The target is a TIGR03067 domain-containing protein from a Planctomycetaceae bacterium.

Target sequence: MRVLTTAVVAGLLLAGSAFGEDAETAIKPKKIQGTWERRIEKENLKVVVVKIITPTHLAVFHQTDSNGHHTLQGHGGTYELKGNIFTEKYEFSSNENLIGKDSVSQLKLVGDELHQTWIDNGRPRATEVWTRVKSPKRD

Starting nanobody (both chains numbered sequentially): EVQLQASGGGLVQAGGSLRLSCAASRSVLWIYESGWYRQAPGKQRELVASIDIVLDTNYPDSVKGRFAISRDNAENTVYLQMNSLKPEDTAVYYCNTRIHVSLRFWGQGTQVTVSS

Modelled complex:
Amino acid sequence: MRVLTTAVVAGLLLAGSAFGEDAETAIKPKKIQGTWERRIEKENLKVVVVKIITPTHLAVFHQTDSNGHHTLQGHGGTYELKGNIFTEKYEFSSNENLIGKDSVSQLKLVGDELHQTWIDNGRPRATEVWTRVKSPKRD
Amino acid sequence: EVQLQASGGGLVQAGGSLRLSCAASRSVLWIYESGWYRQAPGKQRELVASIDIVLDTNYPDSVKGRFAISRDNAENTVYLQMNSLKPEDTAVYYCNTRIHVSLRFWGQGTQVTVSS
């Protein structure tokens, strides 16, 4: 007993066209590798943060000069990149309480900028914008 | 483990001033964000002041212009200067330091009581 054939040709349109192009866009791991920096300069404050991403590890260094007082701090470890979700897994740090912690962010590449939006308890918190540090020109 | 010790609370008349201190028990070599929060009985804890790694500050309108947060990285201490105090500022004040997005520490509260 067959009543009706509901043969609808569906699924010719890709779901990606319905979502736009900025959210949930996968990033190839090679694209985020390299050296990234953030710089902030005010009259009595200079902050330079460098993030170095290798195929297996990341390292971050915070250099702060404030009212003549200089500090250097750092942390790093391994990471996972799934789609555009980036998980940093800390294995070394100038602050021992960070060792063994994870942090999650959503990444977006915009030209030479890496936009990193931190996720805390499932909610976006802050976006940090990193600029790629380019290698010297070679022949 | 980093521990935060808040101090400087007390009883003060309206219009008066207090300075709160939040000292870390060991060197906190980098600080993502520090803040002061307050909680009155039966109320939720609310932000009173915050300061980030680049010393930018943020205040709710209820205290803007009266309260000032500052940080001494060499002393691992965050301060809250409270001026022109009002009875509605009466609360337990808590300090908080976030040294990374994933790592936050809270201090014990210090009572501030503002009499009319």
């Amino acid at each position: 007993m067959r009543v009706l054939t509901t043969a609808v040709v569906a699924g010719l349109l890709l779901a990606g066209s319905a979502f736009g192009e900025d959210a949930e866009t996968a990033i190839k791991p090679k694209k985020i590798q390299g050296t990234w920096e953030r710089r902030i300069e005010k009259e009595n404050l200079k902050v330079v943060v460098v993030k170095i991403i290798t195929p297996t590890h990341l390292a971050v260094f915070h250099q702060t000069d404030s009212n003549g007082h200089h500090t250097l701090q750092g942390h790093g470890g391994t990471y996972e990149l799934k789609g555009n979700i980036f998980t940093e897994k800390y294995e070394f740090s100038s602050n021992e309480n960070l060792i063994g912690k994870d942090s999650v962010s959503q990444l977006k590449l915009v030209g030479d900028e890496l936009h990193q939006t931190w996720i805390d308890n499932g909610r976006p918190r802050a976006t940090e914008v990193w600029t790629r540090v380019k290698s010297p020109k070679r022949d | 483990e980093v521990q935060l010790q808040a101090s400087g609370g007390g009883l003060v008349q309206a219009g008066g001033s207090l300075r709160l201190s939040c000292a870390a028990s060991r060197s906190v070599l980098w600080i993502y964000e520090s803040g002061w929060y307050r909680q009155a009985p039966g109320k939720q804890r609310e932000l009173v002041a915050s300061i980030d790694i680049v010393l930018d500050t943020n205040y709710p309108d209820s205290v803007k212009g009266r309260f000032a947060i500052s940080r001494d990285n060499a002393e691992n201490t965050v301060y809250l200067q409270m001026n022109s105090l009002k009875p509605e500022d009466t609360a337990v004040y808590y300090c908080n330091t976030r040294i990374h997005v994933s790592l936050r520490f809270w201090g014990q509260g210090t009572q501030v009581t503002v009499s009319s």

All structures and binding effects here are computer predictions, not measurements.

## Variant 1: I53P and F105L

The I53P/F105L variant is predicted to keep roughly the starting design's affinity. In CDR2, proline grazes target Leu45 just as isoleucine does, and in CDR3, leucine takes over phenylalanine's contact with target Asn97. The pose shifts, trading hydrogen bonds to target Gln73 and Asp102 for bonds to Asn97, which may even out. The starting design remains the incumbent.

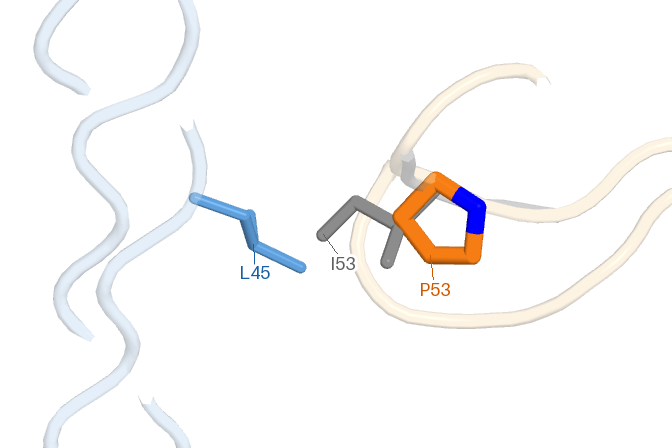
I53P near target Leu45, with the old binder laid onto the new pose (old side chain gray, new orange, target blue). Only one of the repeated predictions is pictured each time, with dashes for its possible hydrogen bonds; the text counts only contacts that most of the models share.

## Variant 2: L55V and I99R

Predicted affinity after L55V and I99R: reduced. In the incumbent, CDR2 Leu55 rests against target Leu45, and CDR3 Ile99 against target Asn95. Valine shortens a hydrophobic side chain and arginine brings a long, charged one, but the variant has no reliable pose to show which matters. Neither is kept.

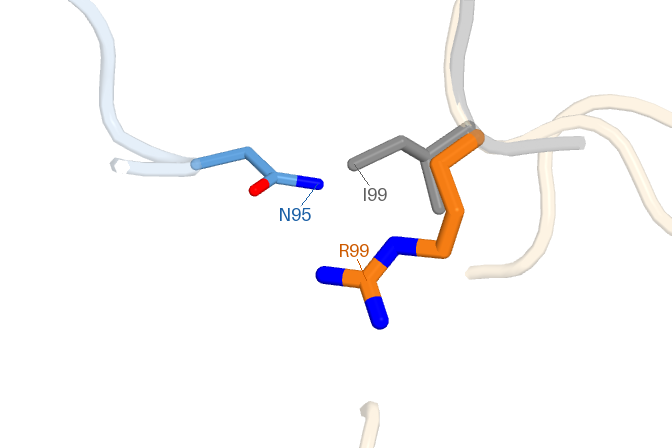
I99R beside target Asn95.

## Variant 3: L29K and V101P

So here's the deal with L29K/V101P: it is predicted to bind better. In CDR1, Leu29 only brushes target Gln73, whereas Lys29 makes a backbone hydrogen bond to it. Pro101 keeps valine's contact with target Trp118, adds a backbone hydrogen bond to target Arg125, and may stiffen CDR3. Contacts also grow around target Asn97, although binder Arg26 loses its salt bridge to target Glu96. The credit can't be divided, and both substitutions enter the incumbent.

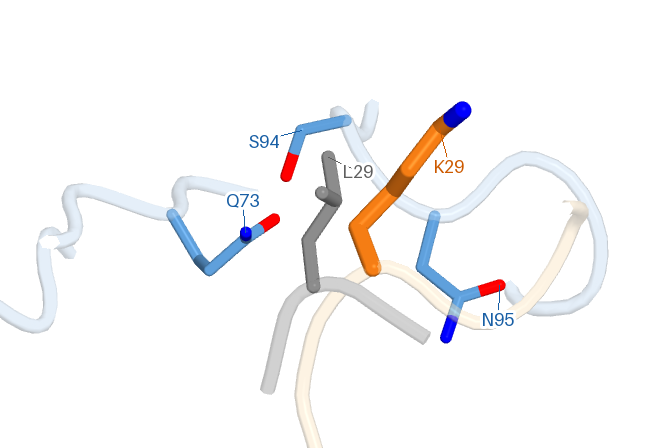
L29K with target Gln73, Ser94 and Asn95.

## Variant 4: S102T

So, S102T versus the incumbent: the variant is predicted to bind tighter. Serine at this CDR3 position hardly reaches target Ser103, Ile119 and Asp120, while threonine settles against Ser103 and Trp118. Its extra methyl group probably fills a small gap without giving up the hydroxyl. Binder Lys29 also picks up target Ser94 and Asn95. Thr102 carries forward.

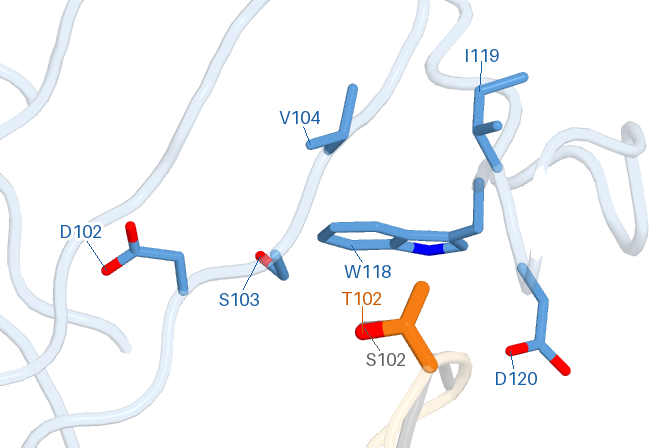
S102T among target Ser103, Trp118, Ile119 and Asp120.

## Variant 5: W30F and I53F

The W30F/I53F variant is predicted to gain a lot of affinity. In CDR1, Phe30 preserves tryptophan's contacts with target His62 and Gln73 and its backbone hydrogen bond to Asn95. The visible change is in CDR2: Ile53 skims target Leu45 and Val47, but Phe53 lies against Val47, Val49 and His62. Covering that largely hydrophobic strand surface is a plausible explanation, though the substitutions aren't tested apart. Both join the incumbent.

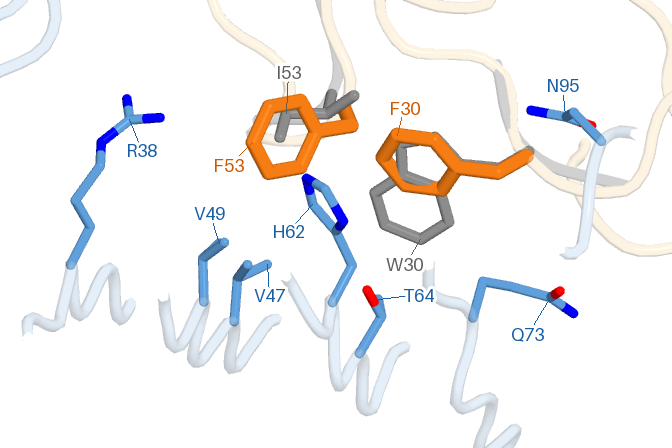
W30F and I53F with target Val47, Val49, His62, Gln73 and Asn95.

## Variant 6: K29L and L55F

Predicted affinity after K29L and L55F: sharply reduced. Leu29 still touches target Ser94, but the backbone hydrogen bonds from binder positions 29 and 30 to target Asn95 disappear. Phe55 meets target Leu45 as leucine does, with no new partner for its bulk. The lost bonds involve the backbone, so I suspect CDR1 sits differently, though either substitution could be responsible. The incumbent stays.

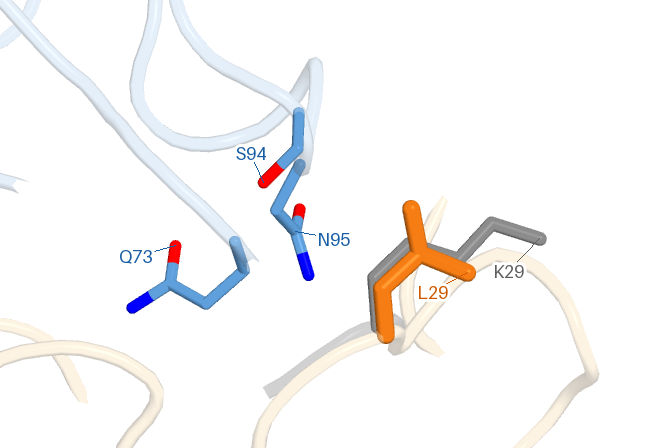
K29L near target Gln73, Ser94 and Asn95.

## Variant 7: I99V and T102R

So here's the deal with I99V/T102R: it is expected to bind much worse. Ile99 spans target Asn95, Asn97 and Leu98, while the shorter valine reaches only Asn95. Arg102 hydrogen-bonds to the backbone of target Asp102 and still touches Ser103, but gives up threonine's fit against Trp118 and Asp120. The new bond apparently can't repay the lost packing, and both substitutions are dropped.

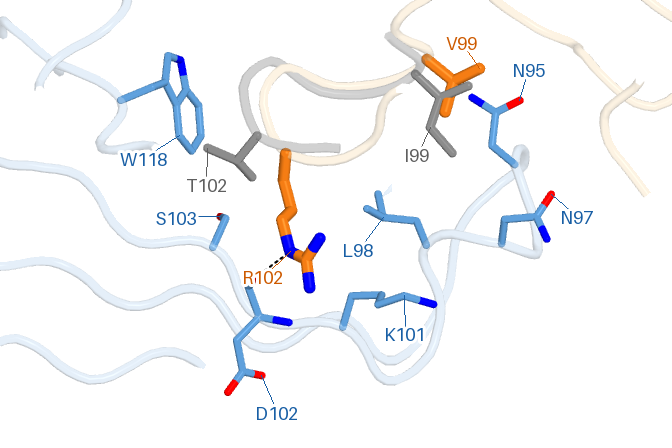
I99V and T102R with target Asn95, Asn97, Leu98, Asp102, Ser103 and Trp118.

## Variant 8: F30L and R98H

So, F30L/R98H versus the incumbent: the variant is predicted to bind far more weakly. Leu30 retains target His62 but loses Gln73 and the backbone bond to Asn95. In CDR3, Arg98 forms a salt bridge with target Asp120 and lies against Arg125 despite their like charges. The shorter, mostly neutral histidine loses that bridge and only grazes Arg125. Binder Arg104 pairs with Asp120 instead, seemingly without making up the losses. Neither substitution is kept.

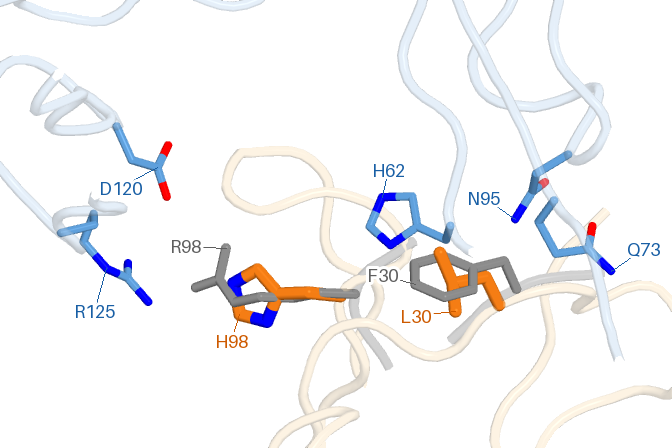
F30L and R98H with target His62, Gln73, Asn95, Asp120 and Arg125.

## Variant 9: F105L

The F105L variant is predicted to lose affinity. Both side chains make only glancing contact with target Asn97, and framework Ala74 gains a contact with target His69, so the contacts don't explain the drop. The same substitution is part of a neutral pair in variant 1, so context may matter. Phe105 stays.

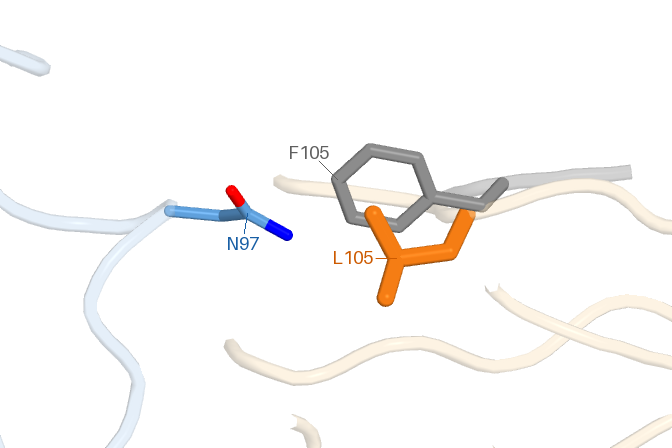
F105L beside target Asn97.

## Variant 10: Y32K and V54Q

Predicted affinity after Y32K and V54Q: greatly reduced. In the incumbent, CDR1 Tyr32 hydrogen-bonds to target Glu128, while CDR2 Val54 nestles against target Ile40 and Val47 and makes a backbone hydrogen bond to Lys42. Lysine might not reproduce tyrosine's reach, and polar glutamine seems ill suited to a greasy patch. With no trustworthy pose, those are guesses. The incumbent stands.

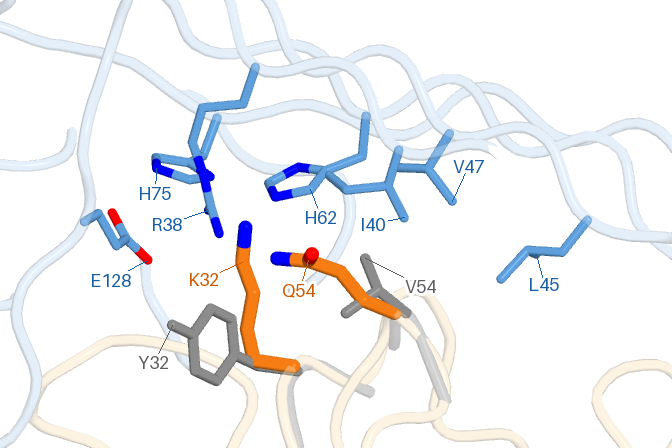
Y32K and V54Q laid onto the earlier design's pose, with target Ile40, Val47 and Glu128.

## Variant 11: H100L

So here's the deal with H100L: it is predicted to bind much worse. CDR3 His100 hydrogen-bonds to target Tyr90 and fits against Tyr90, Leu98 and Trp118. Leucine keeps the Tyr90 and Leu98 packing but cannot make the bond and misses Trp118. Binder Ile99 and Leu103 lose contacts too. Hydrophobic bulk alone appears insufficient here, and His100 is retained.

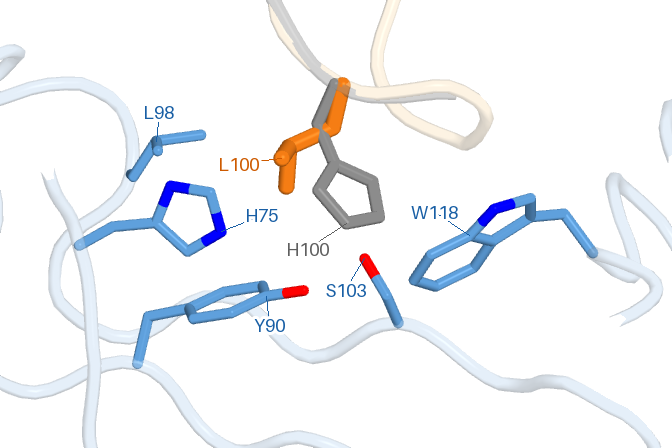
H100L among target Tyr90, Leu98 and Trp118.

## Variant 12: F53I and R98W

So, F53I/R98W versus the incumbent: the variant is expected to bind more weakly. Going back to Ile53 exchanges the ring's fit against target Val47, Val49 and His62 for light touches on Leu45, Val47 and His62. Trp98 lies against target Asp120 and Arg125 but cannot form a salt bridge. Either loss could account for the result, so Phe53 and Arg98 both remain.

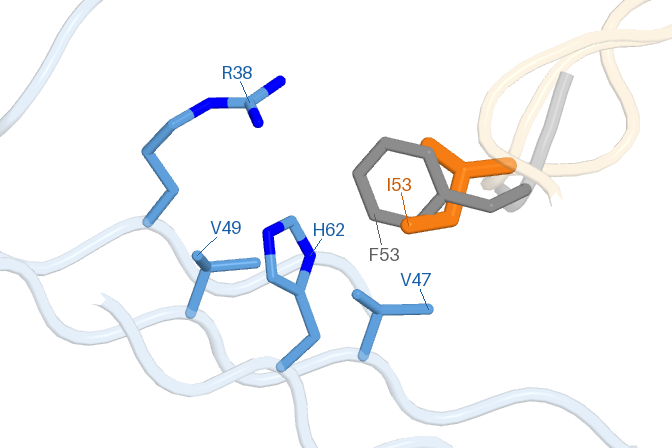
F53I with target Val47, Val49 and His62.

## Variant 13: I99N

The I99N variant is predicted to lose affinity. Asparagine keeps isoleucine's contact with target Asn95 and hydrogen-bonds to Asn97, but no longer reaches Leu98. Matching polar neighbors with a polar side chain sounds sensible, yet nonpolar contact seems worth more here. The incumbent keeps Ile99.

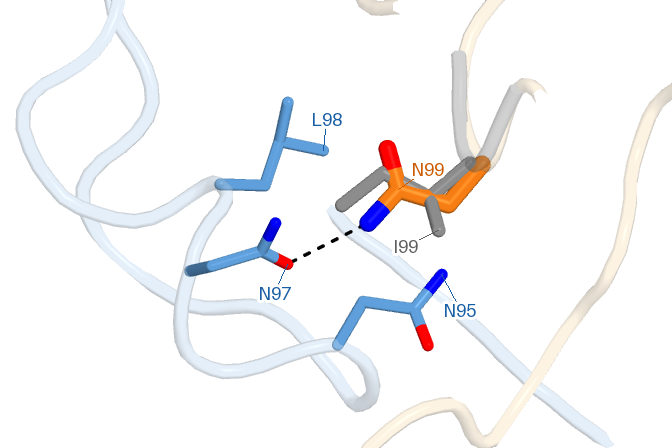
I99N with target Asn95, Asn97 and Leu98.

## Variant 14: L55P and P101N

Predicted affinity after L55P and P101N: much reduced. The incumbent's Leu55 and Pro101 make nonpolar contacts with target Leu45 and Trp118, respectively. Adding a proline could distort CDR2, and removing one could loosen CDR3, but no dependable pose emerges to check either idea. Both are discarded.

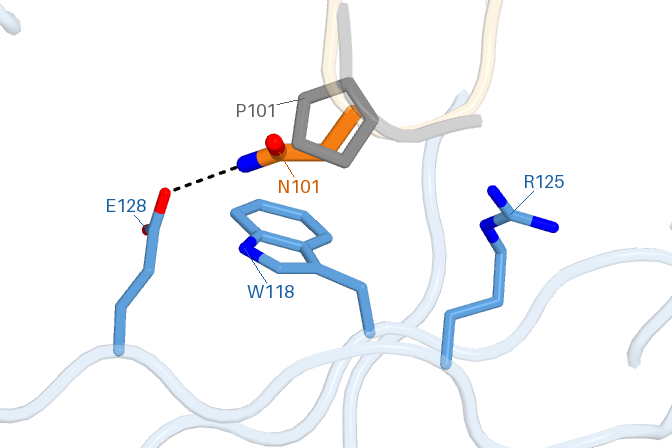
P101N near target Trp118, Arg125 and Glu128.

## Variant 15: P101F and L103F

So here's the deal with P101F/L103F: it is predicted to bind far worse. Phe101 extends proline's contact with target Trp118 to Arg125 and Ala126. Phe103 adds target Asp102 to leucine's partners, Leu98 and Lys101. Between them, however, binder Thr102 loses Trp118. The larger rings may push CDR3 out of its preferred shape despite touching more of the target. The incumbent is unchanged.

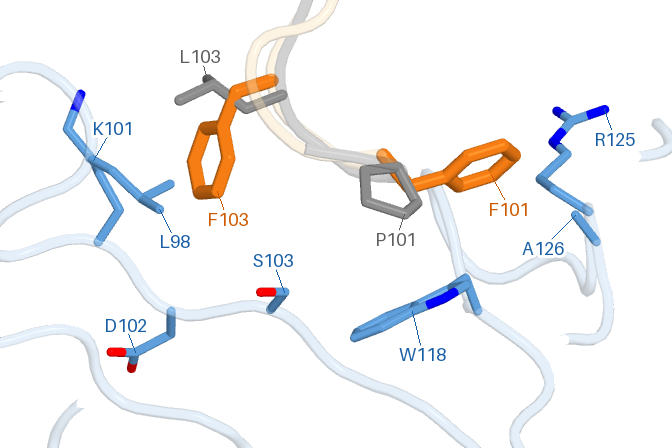
P101F and L103F with target Leu98, Lys101, Asp102, Trp118, Arg125 and Ala126.

## Variant 16: S27T and H100Y

So, S27T/H100Y versus the incumbent: the variant is predicted to bind much more weakly. CDR1 Ser27 brushes target Asn95 and Asn97, while threonine makes no lasting contact. Tyr100 keeps histidine's partners, adds hydrogen bonds to target His75 and Glu88, and touches Ser103. Meanwhile, binder Thr102 comes off Trp118 and binder Val2 off Asn97. The longer ring may displace its neighbors, but the contacts don't settle the cause. Neither substitution is adopted.

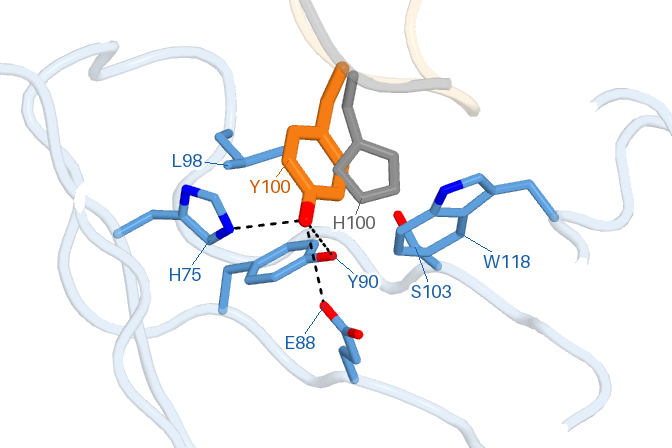
H100Y among target His75, Glu88, Tyr90, Leu98, Ser103 and Trp118.

## What this target wants

The best design is variant 5, carrying L29K, W30F, I53F, V101P and S102T. It has a confidently modelled interface and is predicted to bind far better than the start.

Final sequence: EVQLQASGGGLVQAGGSLRLSCAASRSVKFIYESGWYRQAPGKQRELVASIDFVLDTNYPDSVKGRFAISRDNAENTVYLQMNSLKPEDTAVYYCNTRIHPTLRFWGQGTQVTVSS

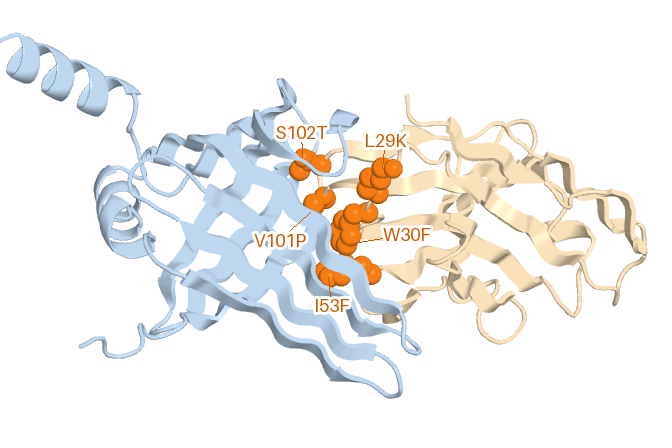
The final complex, with the target pale blue, the binder pale orange and side chains that differ from the start as orange spheres.

The predictions favor aromatic rings at binder positions 30 and 53 around target His62, with nonpolar Val54 and Leu55 covering target Ile40, Val47 and Leu45. They also favor Lys29, with the CDR1 backbone bonded to target Asn95. Much of this evidence comes from paired substitutions.

In CDR3, the clearest preferences are nonpolar Ile99 reaching target Leu98, His100 bonding to target Tyr90, and Thr102 against target Trp118, where compact Pro101 also sits. Leu103 covers target Leu98 and Lys101, and Phe105 is preferred despite little direct contact.

The favored design also has binder Arg98, Asp56 and Glu33 in salt bridges with target Asp120, Lys42 and Arg125, respectively, and Tyr32 bonded to target Glu128. Asp56 and Glu33 are never varied, so their importance is untested.

The predictions argue against shortening Ile99 or making it polar, removing the charge at binder position 98, and crowding positions 100 to 103 with larger side chains. Extra contacts tend not to pay when they come at the cost of existing packing against target Leu98 and Trp118.